The target was elicitin from Pythium oligandrum.

Target sequence: MFTKTLVAFAALAAVSSAATCTDEQFSDSIIKLTPAIGSVSGCTADSGFSMIPPTGLPTNDQYKKMCKSTNCKTLIKEIKDANVADCELDFSKLLPGSVPLNVYVLANNFDFVCAVVGSA

Starting minibinder sequence: DEIQKIIKKIKKIKKAIAALKKMLNIAKGKGDDKEDRQLVRFLEAIIKYLEKFLRKKEEELRELEAQEQ

In silico complex, binder last:
Amino acid sequence: MFTKTLVAFAALAAVSSAATCTDEQFSDSIIKLTPAIGSVSGCTADSGFSMIPPTGLPTNDQYKKMCKSTNCKTLIKEIKDANVADCELDFSKLLPGSVPLNVYVLANNFDFVCAVVGSA
Amino acid sequence: DEIQKIIKKIKKIKKAIAALKKMLNIAKGKGDDKEDRQLVRFLEAIIKYLEKFLRKKEEELRELEAQEQ
């Protein structure tokens, strides 16, 4: 059990893109994510996970809260529906101190992460 | 063709900017705690970025149209 769980987390991290979005990918992703921006505050209130500015991926405790939150599930669905590129969105030139975030990975791994943290 | 692709992208950028400006006006009306100020700064930065990107796309459109004349 633990060995399979550890391998699955390592495999997901290894498969995650580390490439920074090109300028075209970044611009296109921002345009596509605009409908999802309005849903961020409800998820933040339920989980403590903030994307404004991006601070990286959620902690395990934040994931546990997000997995139980209808607001966070709605946000994840909106990000999936946006069909954004699999790359790191780097806001540091616009907002100094932000941490790059791959929202494609965040949204597309969400159900798997919830299955793992829910079984713990 | 390329002209139609750029026209469609310009329309999408304008729609996104309009939606973000509406969110910005709402955010400015709520209050001035740390989270509200961070949201306002985020929206202002994104709007400024997209307006710059829009002007770049509008220039590309004018250049393509001039080449066809």
């Amino acid at each position: 059990m633990f060995t399979k769980t550890l391998v699955a987390f390592a495999a997901l991290a290894a498969v995650s893109s580390a490439a920074t979005c090109t300028d075209e990918q970044f611009s296109d992703s921002i345009i596509k994510l605009t409908p999802a921006i309005g849903s961020v505050s409800g998820c933040t209130a339920d989980s403590g996970f903030s994307m404004i500015p991006p601070t990286g991926l959620p902690t395990n405790d934040q994931y546990k809260k997000m997995c139980k939150s209808t607001n966070c599930k709605t946000l994840i669905k909106e990000i999936k529906d946006a069909n954004v590129a699999d790359c790191e969105l780097d806001f540091s030139k616009l907002l100094p101190g932000s941490v790059p975030l791959n929202v494609y990975v965040l949204a597309n791994n969400f159900d798997f992460v919830c299955a793992v943290v829910g079984s713990a | 063709d390329e002209i139609q692709k750029i026209i469609k992208k310009i329309k999408k950028i304008k729609k996104a900017i309009a939606a973000l400006k509406k969110m910005l006006n709402i955010a400015k009306g709520k209050g001035d705690d740390k989270e509200d100020r961070q949201l306002v700064r985020f929206l202002e930065a994104i709007i400024k970025y997209l307006e710059k990107f829009l002007r770049k796309k509008e220039e590309e459109l004018r250049e393509l149209e001039a080449q066809e004349q």

All structures and outcomes described here were computed, so each verdict reflects a predicted interface and not a measured affinity.

## Variant 1: Q38N

In the starting design, Q38 on the binder's second helix rested against P53 in a target loop. Shortening it to asparagine left the ranking essentially unchanged, and the starting design remained the current lead. N38 only grazed target I52, while binder M23 picked up a contact with target T34. The contact with P53 therefore seemed to be either minor or easily offset.

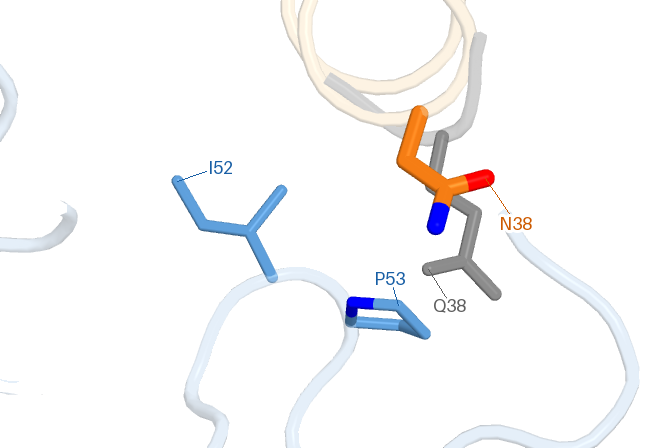
Q38N beside target I52 and P53, with the old side chain in gray, the new one in orange and target residues in blue. Here and below, any dashes link polar atoms that lie close in one sampled model; only those that persist from model to model count as bonds in the text.

## Variant 2: L20V

Binder L20, on the first helix, packed against target T34 and was replaced by valine. The modelled interface deteriorated, and the mutation was dropped. V20 scarcely reached T34. Valine is shorter than leucine and its branch near the backbone is less favorable in a helix, so lost reach and poorer helix formation were both plausible causes.

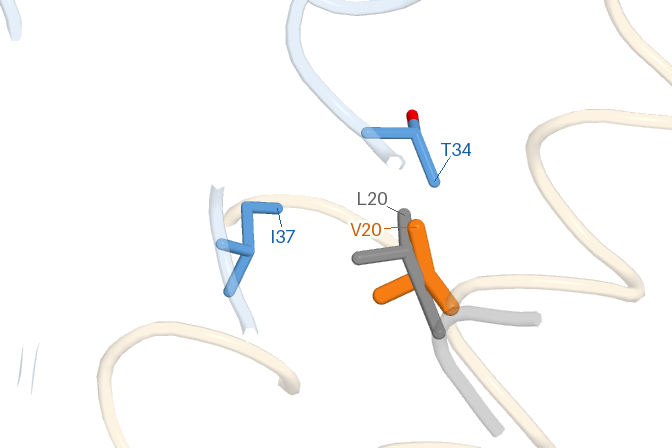
L20V with target T34 and I37.

## Variant 3: I13T

The mutation I13T put a smaller, more polar residue at a first-helix position that lay against target I31. This variant ranked higher and became the current lead. T13 still packed against I31, and the only other contact change was that binder L39 no longer met target I52. These contacts did not explain the gain.

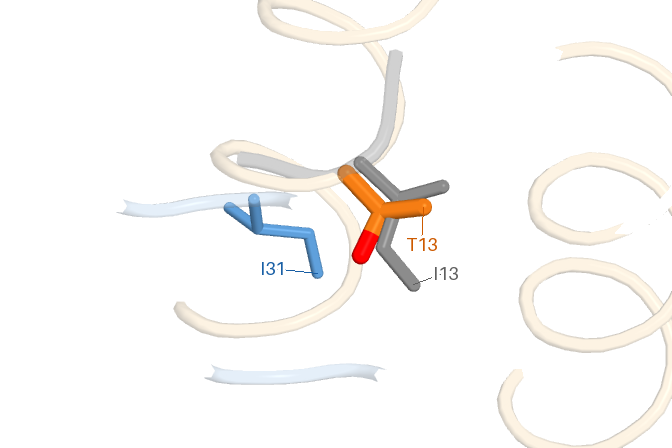
I13T next to target I31.

## Variant 4: F42Q

On the second helix, binder F42 sat against a hydrophobic patch formed by target I52, F91 and L95. Replacing it with glutamine was predicted to impair binding, so phenylalanine stayed. Q42 kept I52 and L95 and reached target P53, but neither it nor binder I46 packed against F91 any longer. A flexible, polar amide was probably a poor substitute for a broad aromatic ring among these nonpolar side chains.

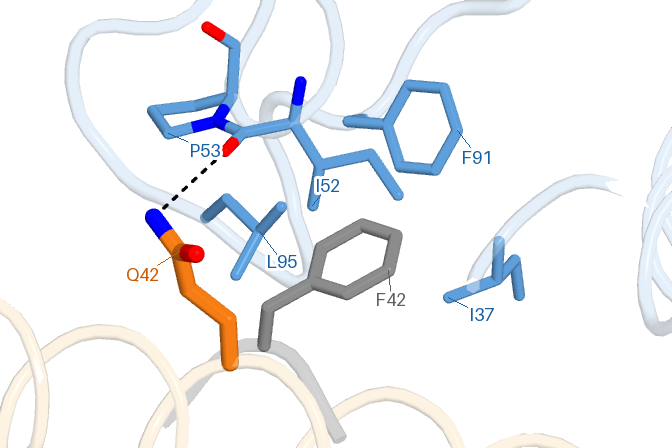
F42Q among target I37, I52, P53, F91 and L95.

## Variant 5: L20Q

Binder L20, which offered target T34 only a nonpolar surface, was next changed to glutamine. The modelled interface improved, and the current lead now carried both I13T and L20Q.

Q20 formed a hydrogen bond to T34 while packing against both T34 and target I37, and binder L43 also came into contact with I37. Threonine has a hydroxyl as well as a methyl group. Glutamine likely suited this mixed surface because its amide could serve as a polar partner while its methylene groups preserved the packing.

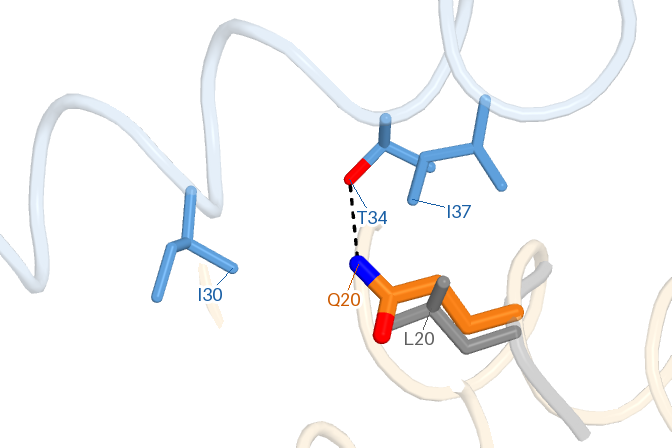
L20Q with target I30, T34 and I37.

## Variant 6: Q38N

Q38N was tried again, this time in a design where binder Q38 made only a glancing contact with target I52. The variant ranked about level with the current lead and was not kept. N38 brushed I52 just as lightly, suggesting that the length of this amide side chain mattered little.

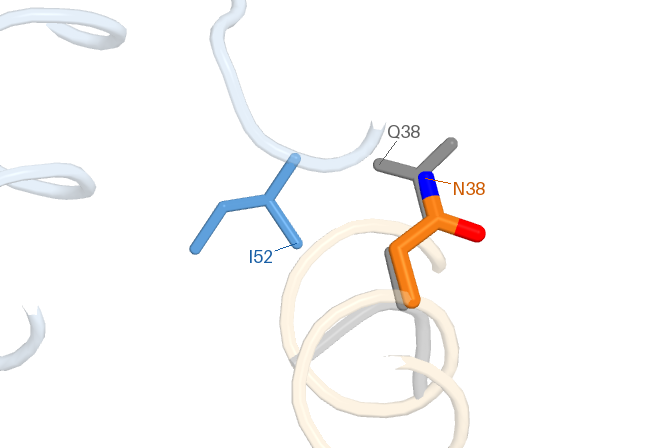
Q38N near target I52.

## Variant 7: Q20K

Lysine replaced binder Q20, which had been hydrogen-bonded to target T34 and packed against T34 and I37. By the model, the variant was far less likely to bind, and glutamine was retained.

K20 made hydrogen bonds to T34 and to the backbone of target I30, but the packing against T34 and I37 was gone. Hydrogen bonding alone was thus not enough at this position. The lost packing, together with the cost of drawing a charged group out of water beside nonpolar residues, probably outweighed it.

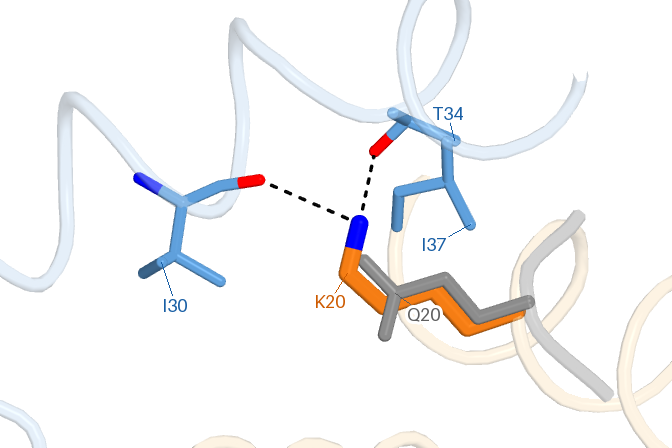
Q20K with target I30, T34 and I37.

## Variant 8: Y49L

Binder Y49, on the second helix, lay against target F26, S27 and L94 and formed a hydrogen bond to S27. Changing it to leucine made no appreciable difference to predicted binding, and the current lead stood. L49 lost the hydrogen bond but kept the same packing partners, and binder L50 gained a contact with S27. Nonpolar coverage of this patch appeared to matter more than the tyrosine hydroxyl.

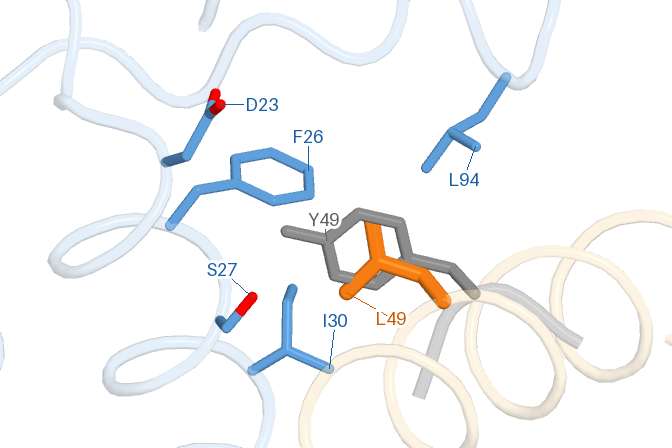
Y49L among target D23, F26, S27, I30 and L94.

## Variant 9: F42I, Y49M and L50I

Three second-helix residues changed together. F42, which touched target I52, F91 and L95, became isoleucine; Y49, against target F26, S27 and L94, became methionine; and L50, against target I30 and I31, became isoleucine. The modelled interface deteriorated sharply, and the variant was discarded.

I42 exchanged F91 for target P53, M49 retained only F26, and I50 kept the partners of leucine. Binder M23, L43 and A45 also lost their respective contacts with target T34, I37 and L95. All three replacements were hydrophobic, so side-chain shape probably mattered as well, although no single mutation could be blamed.

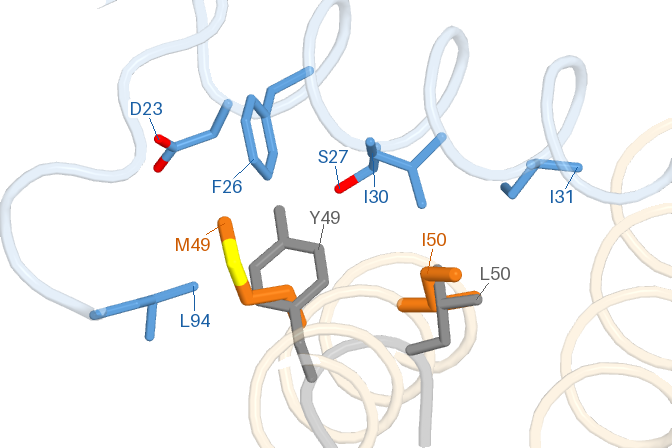
Y49M and L50I with target F26, S27, I30, I31 and L94.

## Variant 10: F42R, A45M and F53H

This variant put arginine in place of binder F42, on the target's I52, F91 and L95 patch. Further along the second helix, A45, touching target L95, became methionine, and F53, touching target S27, became histidine. The combination ranked far lower than the current lead and was set aside.

R42 met I52, P53 and L95 on the target but not F91. M45 added a contact with target L94, and H53 added a hydrogen bond to S27. Elsewhere, binder K9 lost its salt bridge to target D28, binder I46 left F91, and binder Y49 lost its hydrogen bond to S27. A charge in the hydrophobic patch was a plausible cause, consistent with F42Q, but its effect was not isolated.

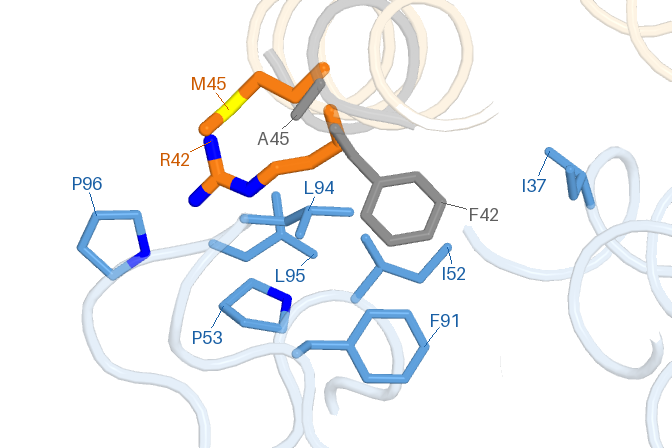
F42R and A45M with target I52, P53, F91, L94 and L95.

## Variant 11: M23Y, L50Y and F53N

Tyrosines replaced binder M23, which contacted target T34 and I37 from the first helix, and binder L50, which contacted target I30 and I31. Binder F53, against target S27, became asparagine. Together these mutations were predicted to impair binding severely, and none was kept. The binder could not be placed on the target with confidence, so no new contacts could be assigned. Crowding by the larger rings and loss of the phenylalanine surface remained only possibilities.

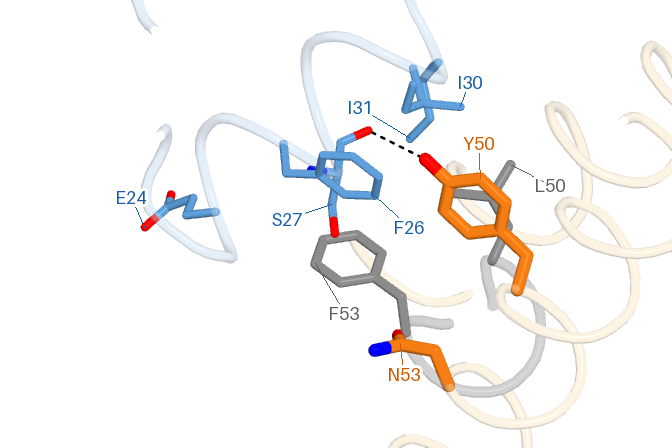
L50Y and F53N with target E24, F26, S27, I30 and I31.

## Variant 12: D1S, E35Q and I46S

D1, at the binder's N terminus, had no stable contact with the target and became serine. On the second helix, E35, which grazed target T44, became glutamine, and I46, which packed against target I30 and F91, became serine. The model rated this variant more likely to bind, and all three mutations joined the current lead.

S1 still had no stable partner, Q35 lightly touched target S41 and T44, and S46 only skimmed target I30 and L94. Binder F42 gained a contact with L94, and binder A45 shifted from target L95 to L94. A smaller residue at position 46 may have let its neighbors settle against L94, or removing two negative charges may have helped against a target with acidic residues at the site. The variant could not separate these explanations.

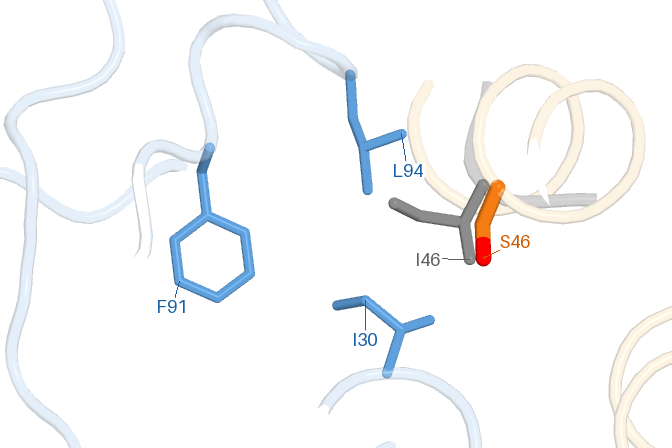
I46S with target I30, F91 and L94.

## Variant 13: E65I

Binder E65, near the end of the second helix, made no lasting contact with the target and was changed to isoleucine. The ranking held about steady, and the mutation was not adopted. I65 did not engage the target either, so its added hydrophobic surface presumably had nothing there to cover.

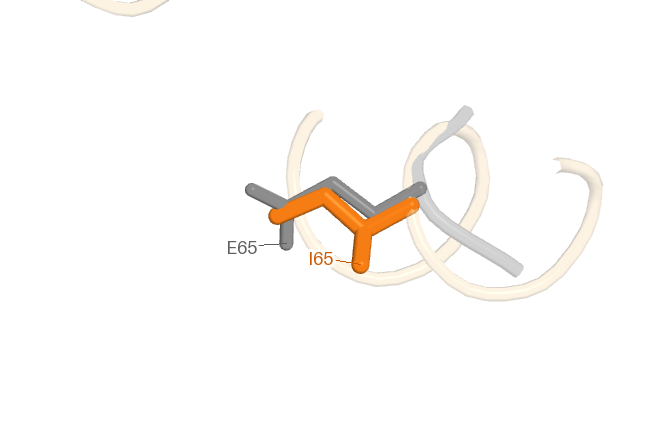
E65I, with no target residue close enough to be drawn.

## Variant 14: A19M

Methionine replaced A19, a first-helix residue of the binder that just reached target T34. The modelled interface neither improved nor deteriorated appreciably, and alanine stayed. M19 did pack against T34, but binder Q20 and M23 already contacted that residue, and further coverage may have added little.

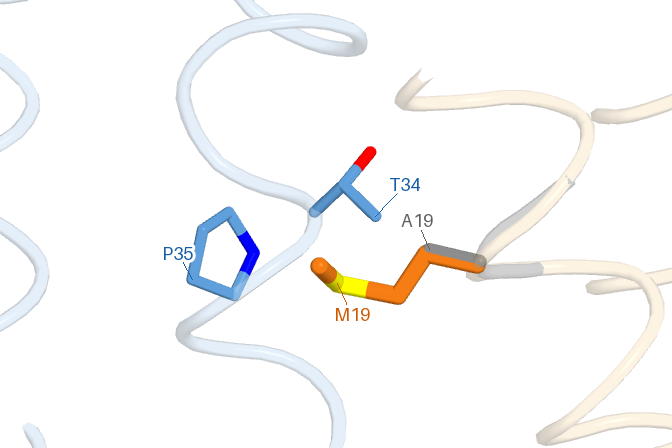
A19M beside target T34 and P35.

## Variant 15: E68A

E68, the binder's penultimate residue, had no regular partner on the target. Trimming it to alanine left predicted binding much as it was, and the current lead was unchanged. A68 likewise made no stable contact, suggesting that this end of the helix contributed little to the interface.

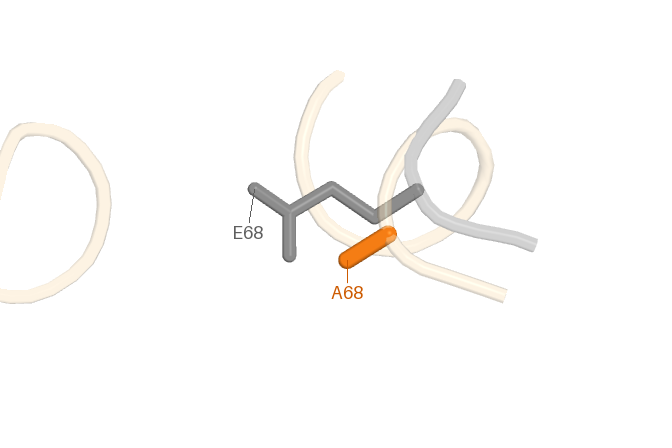
E68A, with no target residue near enough to appear.

## Variant 16: Q20P, Y49H and F53Y

Proline replaced binder Q20, with its hydrogen bond to target T34 and its packing against T34 and I37. Binder Y49, on target F26, S27 and L94, became histidine, and binder F53, now on target E24, S27 and I31, became tyrosine. The variant ranked far lower and was rejected.

P20 made only marginal contact with T34. H49 preserved the contacts of tyrosine, while Y53 traded I31 for target D23 and formed a hydrogen bond to E24. Binder S46 and L50 gained packing against target I30 and S27, respectively, and binder K56 formed a salt bridge with D23. However, binder T13 lost I31, and binder F42 lost I37 and L94. Proline lacks the backbone NH that sustains a helix and cannot reach as far as glutamine, making it a likely, though unproven, source of the decline.

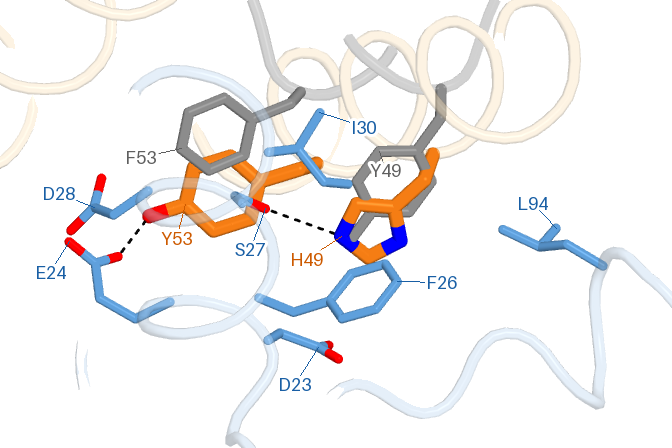
Y49H and F53Y with target D23, E24, F26, S27 and L94.

## Variant 17: L43F, L50I and K57I

On the binder's second helix, L43, against target I37, became phenylalanine. Isoleucine replaced both L50, against target I30 and I31, and K57, which formed a salt bridge with target E24. Binding became much less likely, by the model, and the current lead was retained.

F43 and I50 kept their predecessors' partners, but I57 had no steady contact with the target. Binder Q20 stopped packing against target T34 and I37, and binder Y49 lost its hydrogen bond to target S27. The missing salt bridge or crowding near I37 could have been responsible. So could L50I, which also appeared in variant 9 but was never tested alone.

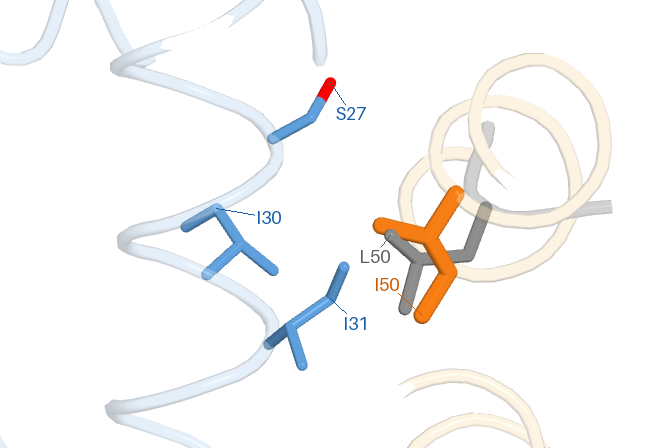
L50I with target S27, I30 and I31.

## Variant 18: E51Q

Binder E51 lay on the second helix without consistently touching the target. Neutralizing it to glutamine gave a comparable ranking, and the mutation was not carried forward. Q51 also stayed out of the interface, so the charge at this position appeared unimportant.

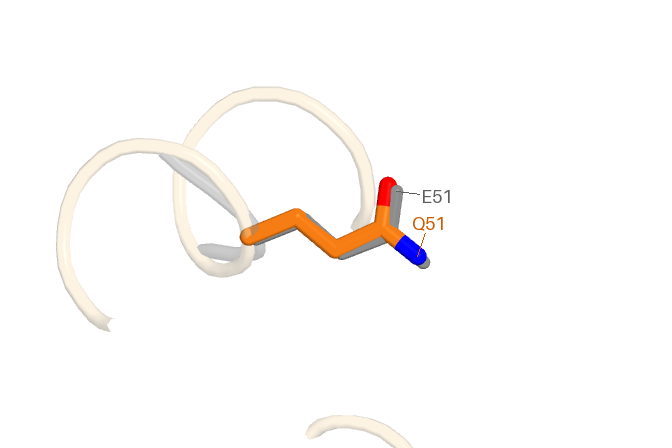
E51Q, with no target residue within drawing range.

## Variant 19: M23Q, Q38N and Q67A

Binder M23, against target T34 and I37, became glutamine, and binder Q38, against target P53, became asparagine. Q67, near the binder's C terminus and without a stable target contact, became alanine. The modelled interface was about as favorable as before, and the current lead stayed in place.

Q23 kept I37 and formed a hydrogen bond to the backbone of T34, N38 packed against target I52 and P53, and A67 found no partner. The new interactions probably stood in for the old ones, although opposing effects could have cancelled.

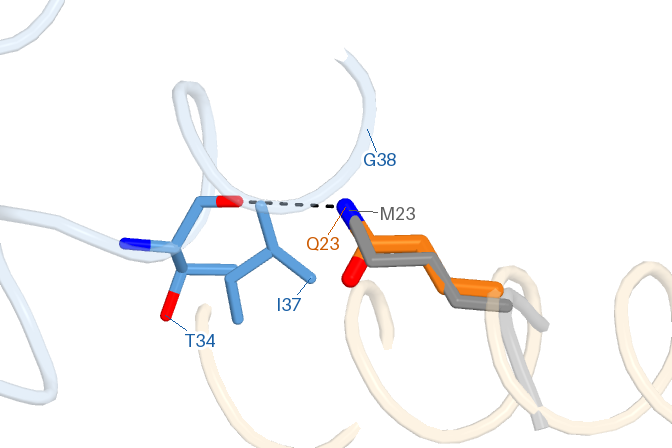
M23Q with target T34, I37 and G38.

## The final design and what the predictions favored

The best design was variant 12, which carried D1S, I13T, L20Q, E35Q and I46S. It ranked far higher than the starting design, and its interface was predicted with confidence.

Final sequence: SEIQKIIKKIKKTKKAIAAQKKMLNIAKGKGDDKQDRQLVRFLEASIKYLEKFLRKKEEELRELEAQEQ

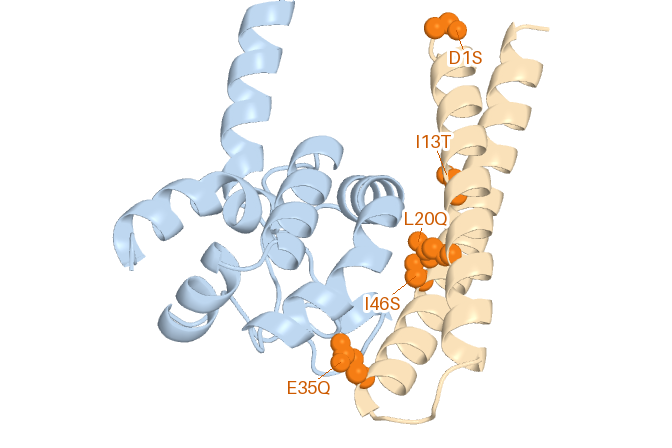
The final complex, with the target in pale blue, the binder in pale orange and side chains that differ from the start as orange spheres.

The predictions favored a binder that covered the target's hydrophobic surface with closely fitting side chains. On the second helix, F42 reached target I37, I52, F91, L94 and L95, and every variant that replaced it lost its F91 contact and ranked lower. Binder position 49 covered target F26, S27 and L94 about equally well with tyrosine or leucine. Binder L43 met target I37, L50 met target I30 and I31, and F53 met target E24, S27 and I31. Support for keeping these three came only from combined mutations.

On the first helix, the model preferred glutamine at position 20, where it joined a hydrogen bond to target T34 with packing against T34 and I37. Small binder residues, T13 and A16, lay against target I31, with threonine preferred to isoleucine at position 13. Binder K9 paired with target E24 and D28, and K57 on the second helix paired with E24, suggesting that positive charge suited this acidic edge. Serine at binder position 46 belonged to a favorable combination, though its own contribution was unknown.

The predictions argued against valine or lysine at binder position 20 and a polar replacement for F42. Less directly, they argued against proline within the first helix and against reshaping several central hydrophobic residues at once. Single mutations away from the interface brought no predicted gain, and added hydrogen bonds did not rescue variants that had lost central packing.